Biochemist: The target is a transcriptional regulator from Methanobrevibacter, possibly just one domain of it, and the binder is an antibody Fv.

Target sequence: MNISSYRVKVMKTLKDEVKIPTVIVKDCDIVPNHISKVLSELKEVGAVECLNEEAKGRLYGLTDLGDEIVDNLAE

Starting Fv: VH: DVQLQESGPSLVKPSQTLSLTCSVTGDSDTNVHWSWIRKFPGNRLEYMGYVSYSGRARYNPSLKSRISITRDTSKNQYYLDLNSVTTEDTATYYCANYRGYYWGQGTLVTVSA VL: DIVLTQSPATLSVTPGNSVSLSCRASQSISGALHWYQQKSHESPRLLIKAASVRASGIPSRFSGSGSGTDFTLSINSVETEDFGMYFCQQGKKLPYTFGGGTKLEIK

Computed backbone of the complex, before any changes:
């Protein structure tokens, strides 16, 4: 299992689009039981944010920092 | 407390370039993406695009060939250039942060011969 | 582009009564729907982000609900300062399109 690969996939799928975790899992084709840890790690480093922390169907998107990280991964 | 102010000409002739400046004050964080949005007569709003804090821009595809959004971080200013304007580009132009939490006062630009 | 359809176009209400404004998306946007108020000669003001999260300083009489394609802004006990235009915006993916607006006016 390569968690760093999942972090990159998750950030790339959030480029200019916000998603709920079940959509991220589907779009990235990653193991579903890792999504909460991956999102938590990306939040901790400030790369993603949750727009509605207290609501059902949590929406995740890139922060401004996360967007820059993805742009630097281009190619 | 962040404040945004749009400035530029209020009248532009068809086929010319519309150029506007957004000045940001009270911003303690230069790592913010900034957007341009316009409101046409008849209350139709259009998201135009944004510029990242490193200067990369993303545009509404409907404007892609005509639009440029840039920044000058040292002046805390953000710019809109819209080429080849027509009377259909008459609108009130707003700058706002990427997520839309802060908006400027807006500036009306009329495109007329 | 994701199309947002707001209804009604105009809503007349007596202050003190409650109203609901509708926004419908042409495809699922999950909960990525934002509500703005714009009064005459003012810039838009964010009321609700992500379908249900009130922005800072917004009175509790404003609330939002919905997910997927159908969204509602509710104003409980409308006050005279609430009259004006209300816009929804999808924040799901670029371009972040807006609805056509609902004008809330005094009956």
């Amino acid at each position: 299992m390569n968690i760093s690969s999942y972090r990159v996939k998750v950030m790339k799928t959030l480029k200019d689009e916000v998603k709920i975790p079940t959509v991220i899992v589907k779009d990235c084709d990653i193991v579903p039981n890792h999504i909460s840890k991956v999102l938590s790690e990306l939040k901790e480093v400030g790369a993603v944010e949750c727009l509605n922390e207290e609501a059902k169907g949590r929406l995740y998107g890139l922060t401004d920092l996360g967007d820059e990280i993805v742009d630097n991964l281009a190619e | 407390d962040v404040q945004l102010q749009e400035s530029g000409p209020s009248l532009v002739k068809p086929s010319q370039t519309l150029s506007l400046t957004c000045s940001v004050t009270g911003d303690s964080d230069t790592n913010v993406h900034w957007s341009w949005i316009r409101k046409f007569p008849g209350n139709r709003l259009e998201y135009m695009g944004y510029v990242s804090y490193s200067g990369r821009a993303r545009y509404n595809p409907s404007l892609k060939s005509r639009i440029s959004i840039t920044r000058d971080t040292s002046k805390n200013q953000y710019y809109l250039d819209l080429n080849s304007v027509t009377t259909e580009d008459t609108a009130t132009y707003y700058c706002a942060n990427y997520r839309g939490y802060y908006w400027g006062q807006g500036t009306l630009v009329t495109v007329s011969a | 582009d994701i199309v947002l359809t707001q209804s009604p176009a105009t809503l007349s209400v007596t202050p003190g009564n409650s109203v609901s404004l509708s926004c419908r998306a042409s495809q699922s946007i999950s909960g990525a729907l934002h509500w703005y108020q714009q009064k005459s000669h003012e810039s838009p003001r964010l009321l609700i982000k992500a379908a249900s999260v009130r922005a800072s300083g917004i009175p509790s009489r404003f609330s939002g609900s919905g997910s997927g394609t159908d969204f509602t802004l509710s104003i409980n006990s409308v006050e005279t300062e609430d009259f004006g235009m209300y816009f929804c915006q999808q924040g799901k993916k670029l371009p972040y399109t807006f609805g056509g607006g609902t004008k809330l006016e005094i009956k």

Where is the site?

Structural biologist: It spans an acidic helix carrying D64, D67, E68 and D71, the loop from K15 to I20, and a patch around E49, L51, N52, L59 and L62. Target residues have no prefix, H: and L: mark the heavy and light chains, and numbering is sequential along each chain. Nothing here has been made or tested, so all structures and binding effects are predictions.

Biochemist: In CDR-L3, L:K92 forms a salt bridge with E17 and hydrogen bonds to the V18 backbone. Is L:K92R good or bad for predicted binding?

Structural biologist: Neither, so the starting design remains the parent sequence. Arginine keeps the bridge and the main-chain bond to V18, but lies against the like-charged K19, which may cancel any gain.

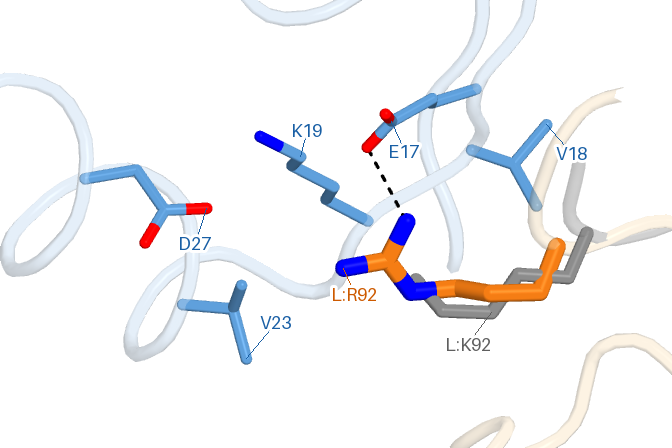
L:K92R beside E17, V18 and K19, with the old side chain gray, the new one orange and target residues blue. Dashes in these pictures mark polar contacts in a single prediction; a bond that most other predictions lack is treated as absent in the text.

Biochemist: In CDR-H1, H:N31 grazes D64 and H:W34 has no stable contact. In CDR-L1, L:S30 brushes I20 and L59. Is H:N31R + H:W34R + L:S30A likely to strengthen binding?

Structural biologist: Yes, likely, and this becomes the parent sequence. The changed positions touch the target as little as before, though H:Y50 gains a hydrogen bond to D67. Extra positive charge may suit the acidic site, but no single change can take the credit.

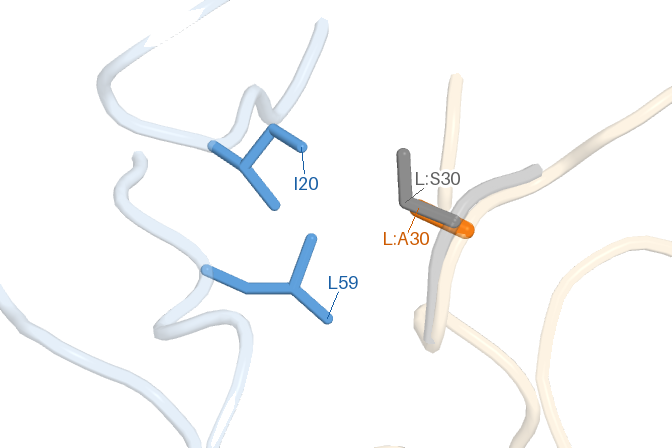
L:S30A near I20 and L59.

Biochemist: H:Y98 in CDR-H3 sits lightly against D16, D64 and D67. Is H:Y98F harmful or helpful to the modelled complex?

Structural biologist: Roughly neutral, and it is not kept. Phenylalanine only skims L62 and D64, suggesting the hydroxyl contributes little.

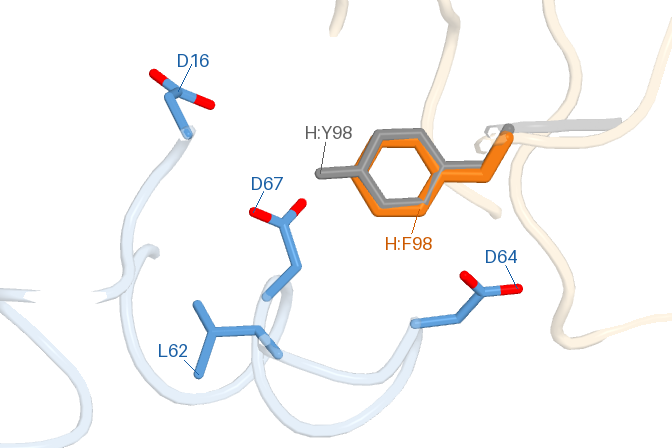
H:Y98F with D16, L62, D64 and D67.

Biochemist: L:G31 in CDR-L1 just reaches L59. Good or bad for predicted binding: L:G31D?

Structural biologist: Bad. Aspartate makes only glancing contact with N52 and L59, while H:Y53 loses D64 and H:R58 loses D71. A side chain here may nudge the whole Fv out of position.

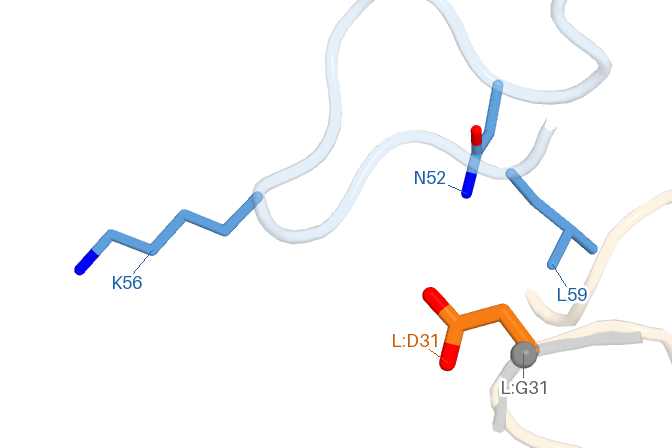
L:G31D near N52, K56 and L59.

Biochemist: H:S54 in CDR-H2 hydrogen bonds to E68. Would H:S54V be expected to strengthen binding?

Structural biologist: No, it is probably neutral, and the serine stays. Valine rests against E68 instead, so that hydrogen bond seems replaceable.

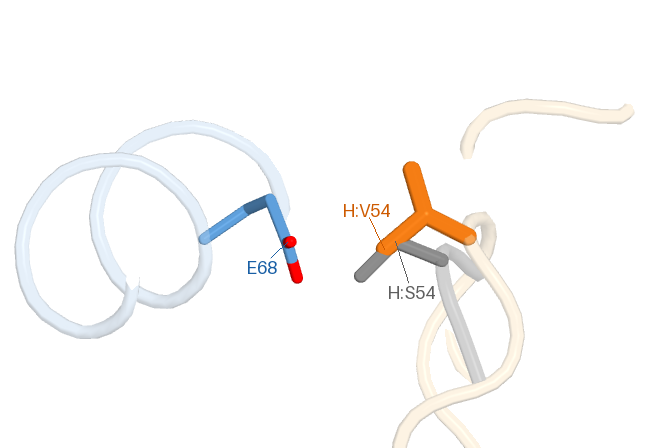
H:S54V beside E68.

Biochemist: H:R58, also in CDR-H2, forms salt bridges with D16 and D71, though it lies close to K15. Does H:R58A harm or help the predicted complex?

Structural biologist: It harms it. Alanine makes no lasting contact, and the bond from H:Y50 to D67 goes too. The bridges apparently outweigh any repulsion from K15.

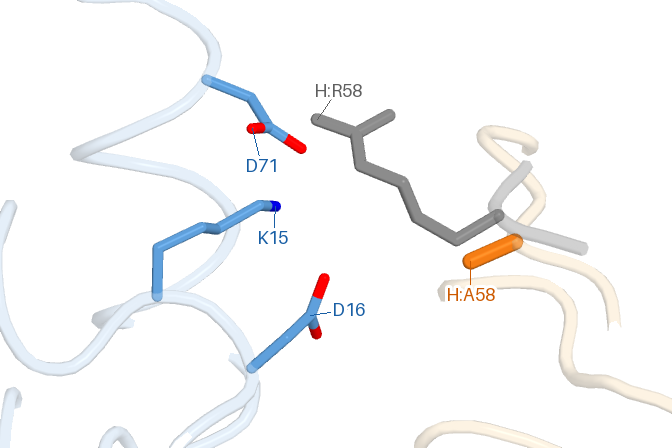
H:R58A with K15, D16 and D71.

Biochemist: L:G31 grazes L59, L:K92 binds E17 and V18, and L:L94 lies against D16 and bonds to its backbone. Is L:G31I + L:K92V + L:L94R predicted to be good or bad?

Structural biologist: Bad. Isoleucine meets N52, and arginine bridges to D16 and D67 but approaches K15. Valine keeps the main-chain bond to V18 and forfeits the E17 bridge. That loss, or again filling the glycine position, could be responsible.

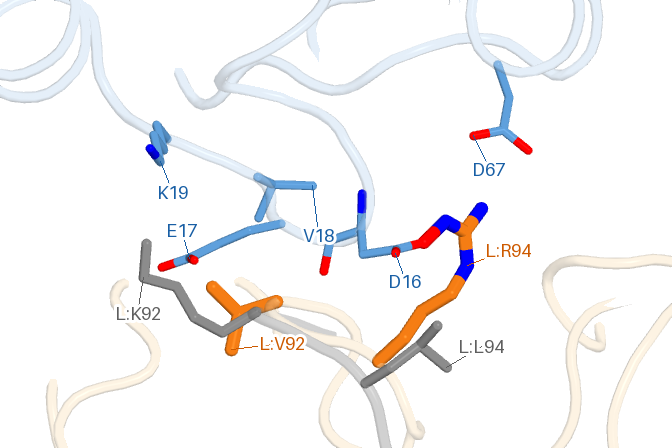
L:K92V + L:L94R with D16, E17, V18 and D67.

Biochemist: H:R99 in CDR-H3 pairs with E49 and hydrogen bonds to the L62 backbone. Framework residue L:K49 brushes L51, and L:G91 in CDR-L3 brushes V18. Is H:R99W + L:K49G + L:G91K likely to strengthen binding?

Structural biologist: No, it probably weakens it greatly. The Fv has no reliable placement, so new contacts cannot be read. Losing the arginine's grip is plausible as a cause, but the changes are not separated.

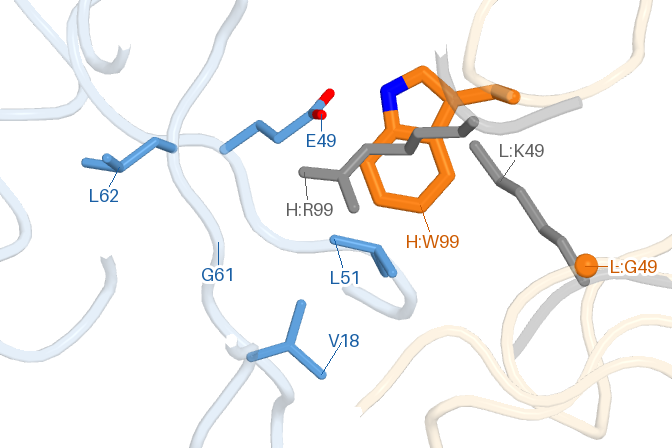
H:R99W + L:K49G overlaid on the parent's pose, with E49, L51 and L62.

Biochemist: L:S52 in CDR-L2 makes only faint contact with A55. Is L:S52W harmful or helpful?

Structural biologist: Very harmful in the prediction, which settles on no dependable binding mode. Perhaps there is no room for a bulky ring, though so slight an original contact explains little.

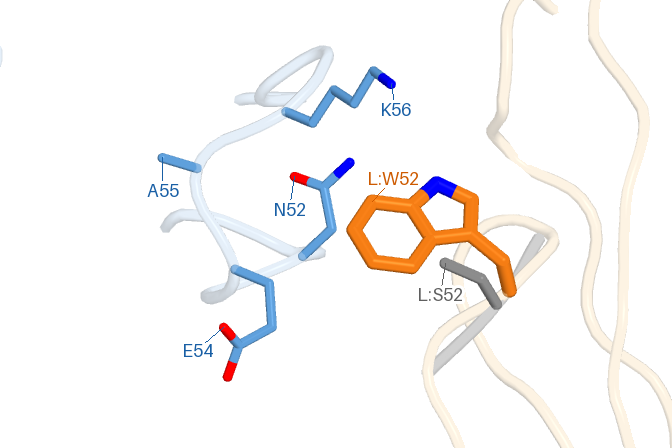
L:S52W near N52, E54, A55 and K56.

Biochemist: H:R31 grazes D64, H:R99 holds E49 and L62, and L:K92 holds E17 and V18. Good or bad for predicted binding: H:R31M + H:R99L + L:K92R?

Structural biologist: Very bad, with the docking left uncertain. L:K92R alone was neutral in the starting design, so suspicion falls on the lost heavy-chain arginines, especially the well-connected H:R99.

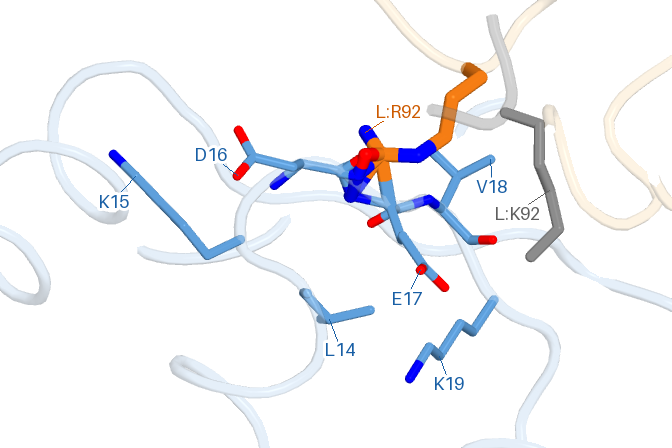
L:K92R with E17, V18 and K19.

Biochemist: In CDR-H2, H:Y50 hydrogen bonds to K15 and D67, and H:R56 leans on D71. L:G91 brushes V18. Is H:Y50F + H:R56S + L:G91D likely to improve binding?

Structural biologist: No, it probably weakens it. Phenylalanine lacks the hydroxyl for those bonds, serine hardly reaches D71, and aspartate only skims V18 and L51. Lost polar contacts and a more negative binder could both contribute.

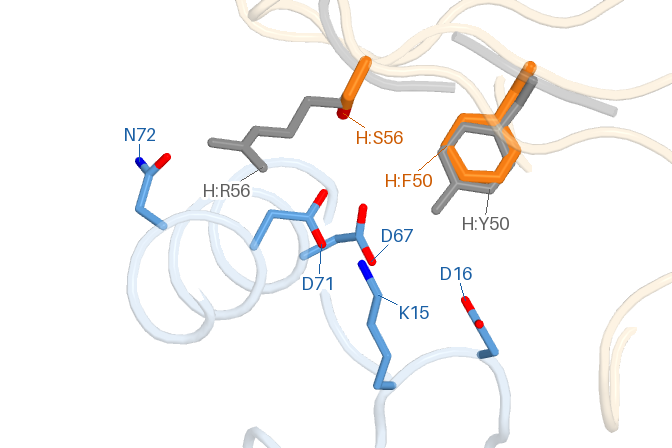
H:Y50F + H:R56S with K15, D67 and D71.

Biochemist: The ring of H:Y53 in CDR-H2 lies across D64 and E68. Does H:Y53E harm or help?

Structural biologist: It is predicted to harm. Glutamate still touches E68 and bonds to it through the main chain, but it gives up D64 and puts like charges together, both probably costly.

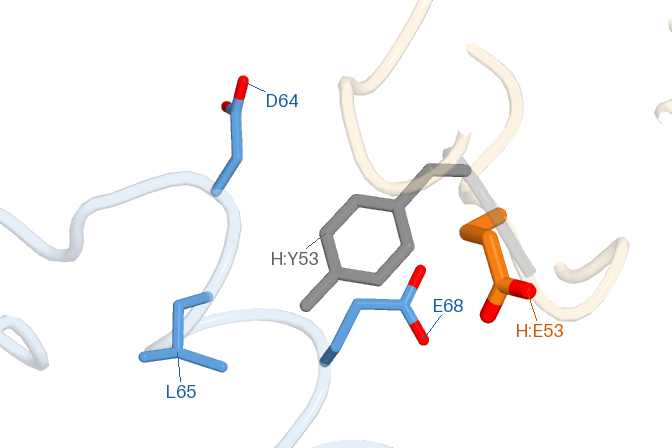
H:Y53E with D64, L65 and E68.

Biochemist: At that same tyrosine, is H:Y53H good or bad?

Structural biologist: Bad for predicted binding. Histidine touches and hydrogen bonds to E68 but also leaves D64. Repulsion therefore cannot be the whole story, and tyrosine's broader coverage of the helix probably matters.

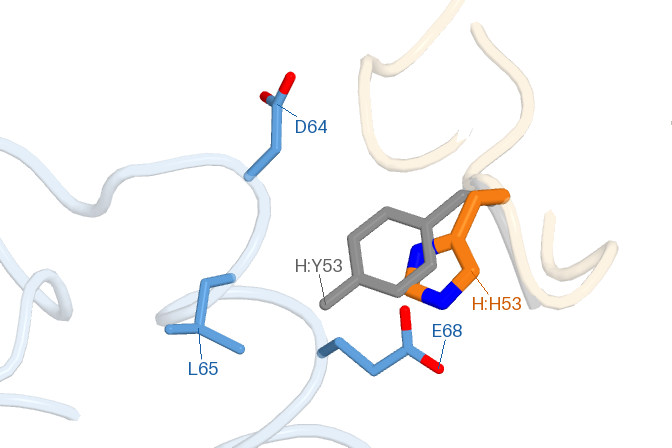
H:Y53H with D64, L65 and E68.

Biochemist: H:S52 in CDR-H2 hydrogen bonds to E68, H:R99 holds E49 and L62, and L:S52 grazes A55. Is H:S52K + H:R99L + L:S52L likely to strengthen binding?

Structural biologist: No, it is probably far weaker, and no trustworthy complex emerges. Every candidate lacking H:R99 has fared this way, but always with other changes, and enlarging L:S52 is suspect too.

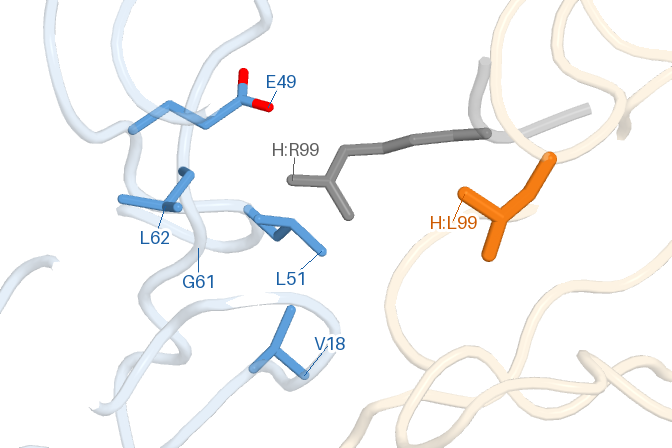
H:R99L overlaid on the parent's pose, with E49, L51 and L62.

Biochemist: L:K93 in CDR-L3 rests against E17. Is L:K93R harmful or helpful to the modelled complex?

Structural biologist: Helpful, and it joins the parent sequence. Arginine rests on E17 just as lysine did, and H:R58 even loses its bridge to D71, so the contacts do not explain the gain.

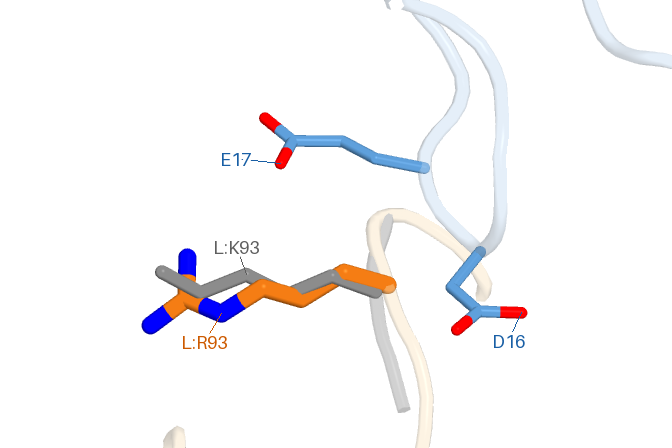
L:K93R beside D16 and E17.

Biochemist: In this parent, H:Y98 sits loosely by L62, D64 and D67. Good or bad for predicted binding: H:Y98R?

Structural biologist: Very good, and it is carried forward. Arginine forms a salt bridge with D64 and a hydrogen bond to the L62 backbone. Its charged, hydrogen-donating tip seems to engage oxygens that neither tyrosine nor phenylalanine used.

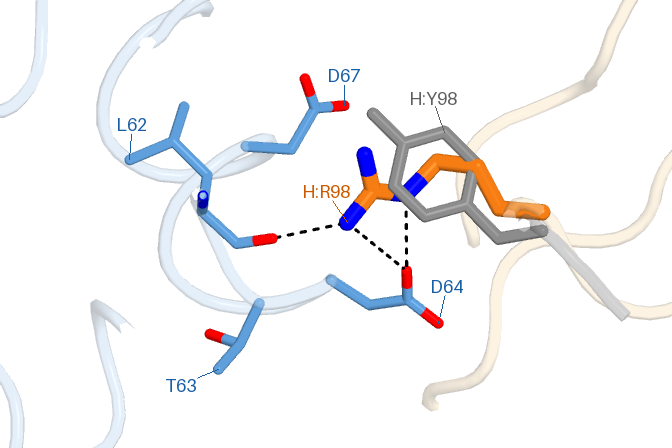
H:Y98R with L62, T63, D64 and D67.

Biochemist: L:A50 in CDR-L2 nestles against L51 and N52. Is L:A50L likely to strengthen binding?

Structural biologist: No, it probably weakens it. Leucine keeps those neighbors and adds L59, so the contacts give no clear reason. The extra bulk may strain a snug fit.

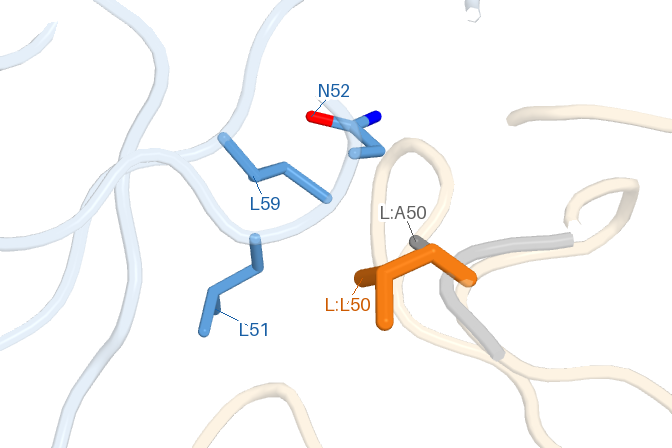
L:A50L with L51, N52 and L59.

Biochemist: H:V32 in CDR-H1 brushes D64, while H:Y50 hydrogen bonds to D67 and H:S54 to E68. Does H:V32F + H:Y50D + H:S54H harm or help the predicted complex?

Structural biologist: It harms it severely. Phenylalanine presses on D64 and histidine bonds to E68, but aspartate has no lasting contact. H:H33, H:S52 and H:Y53 also lose contacts along the helix. An acid near D67 or crowding by the new rings could be to blame.

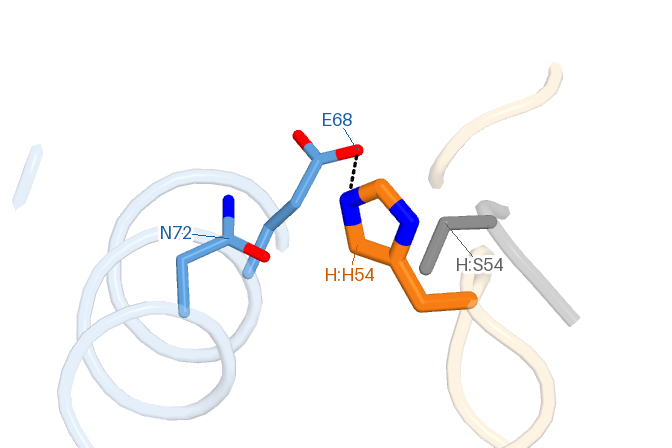
H:S54H beside E68 and N72.

Biochemist: Which design comes out best?

Structural biologist: The one carrying H:N31R + H:W34R + H:Y98R + L:S30A + L:K93R. Its predicted binding is far better than the starting design's, and its interface is modelled with confidence.

Final Fv: VH: DVQLQESGPSLVKPSQTLSLTCSVTGDSDTRVHRSWIRKFPGNRLEYMGYVSYSGRARYNPSLKSRISITRDTSKNQYYLDLNSVTTEDTATYYCANRRGYYWGQGTLVTVSA VL: DIVLTQSPATLSVTPGNSVSLSCRASQSIAGALHWYQQKSHESPRLLIKAASVRASGIPSRFSGSGSGTDFTLSINSVETEDFGMYFCQQGKRLPYTFGGGTKLEIK

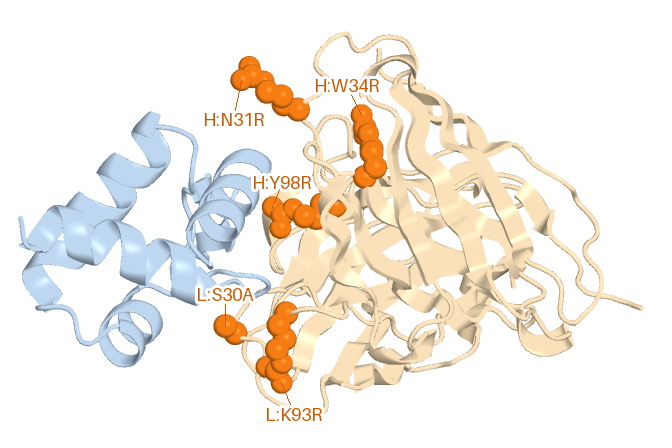
The final complex, with the target pale blue, the binder pale orange and side chains that differ from the start as orange spheres.

Biochemist: What does this target want from a binder?

Structural biologist: The predictions favor positive charge placed where it finds a partner: H:R98 at D64, H:R58 at D16 and probably H:R99 at E49, with both CDR-H3 arginines also bonding to the L62 backbone. Along the helix, they favor tyrosine at H:Y53 and retain hydrogen bonds from H:H33 and H:Y50 to D67 and from H:S52 to E68, while H:S54 tolerates valine. At the target's loop, CDR-L3 supplies main-chain bonds to D16 and V18, with lysine or arginine at L:K92 and preferably arginine at L:R93 beside E17.

They disfavor removing the paired arginines, putting acids against the helix, and replacing the small L:G31, L:A50 and L:S52 with the larger residues tried.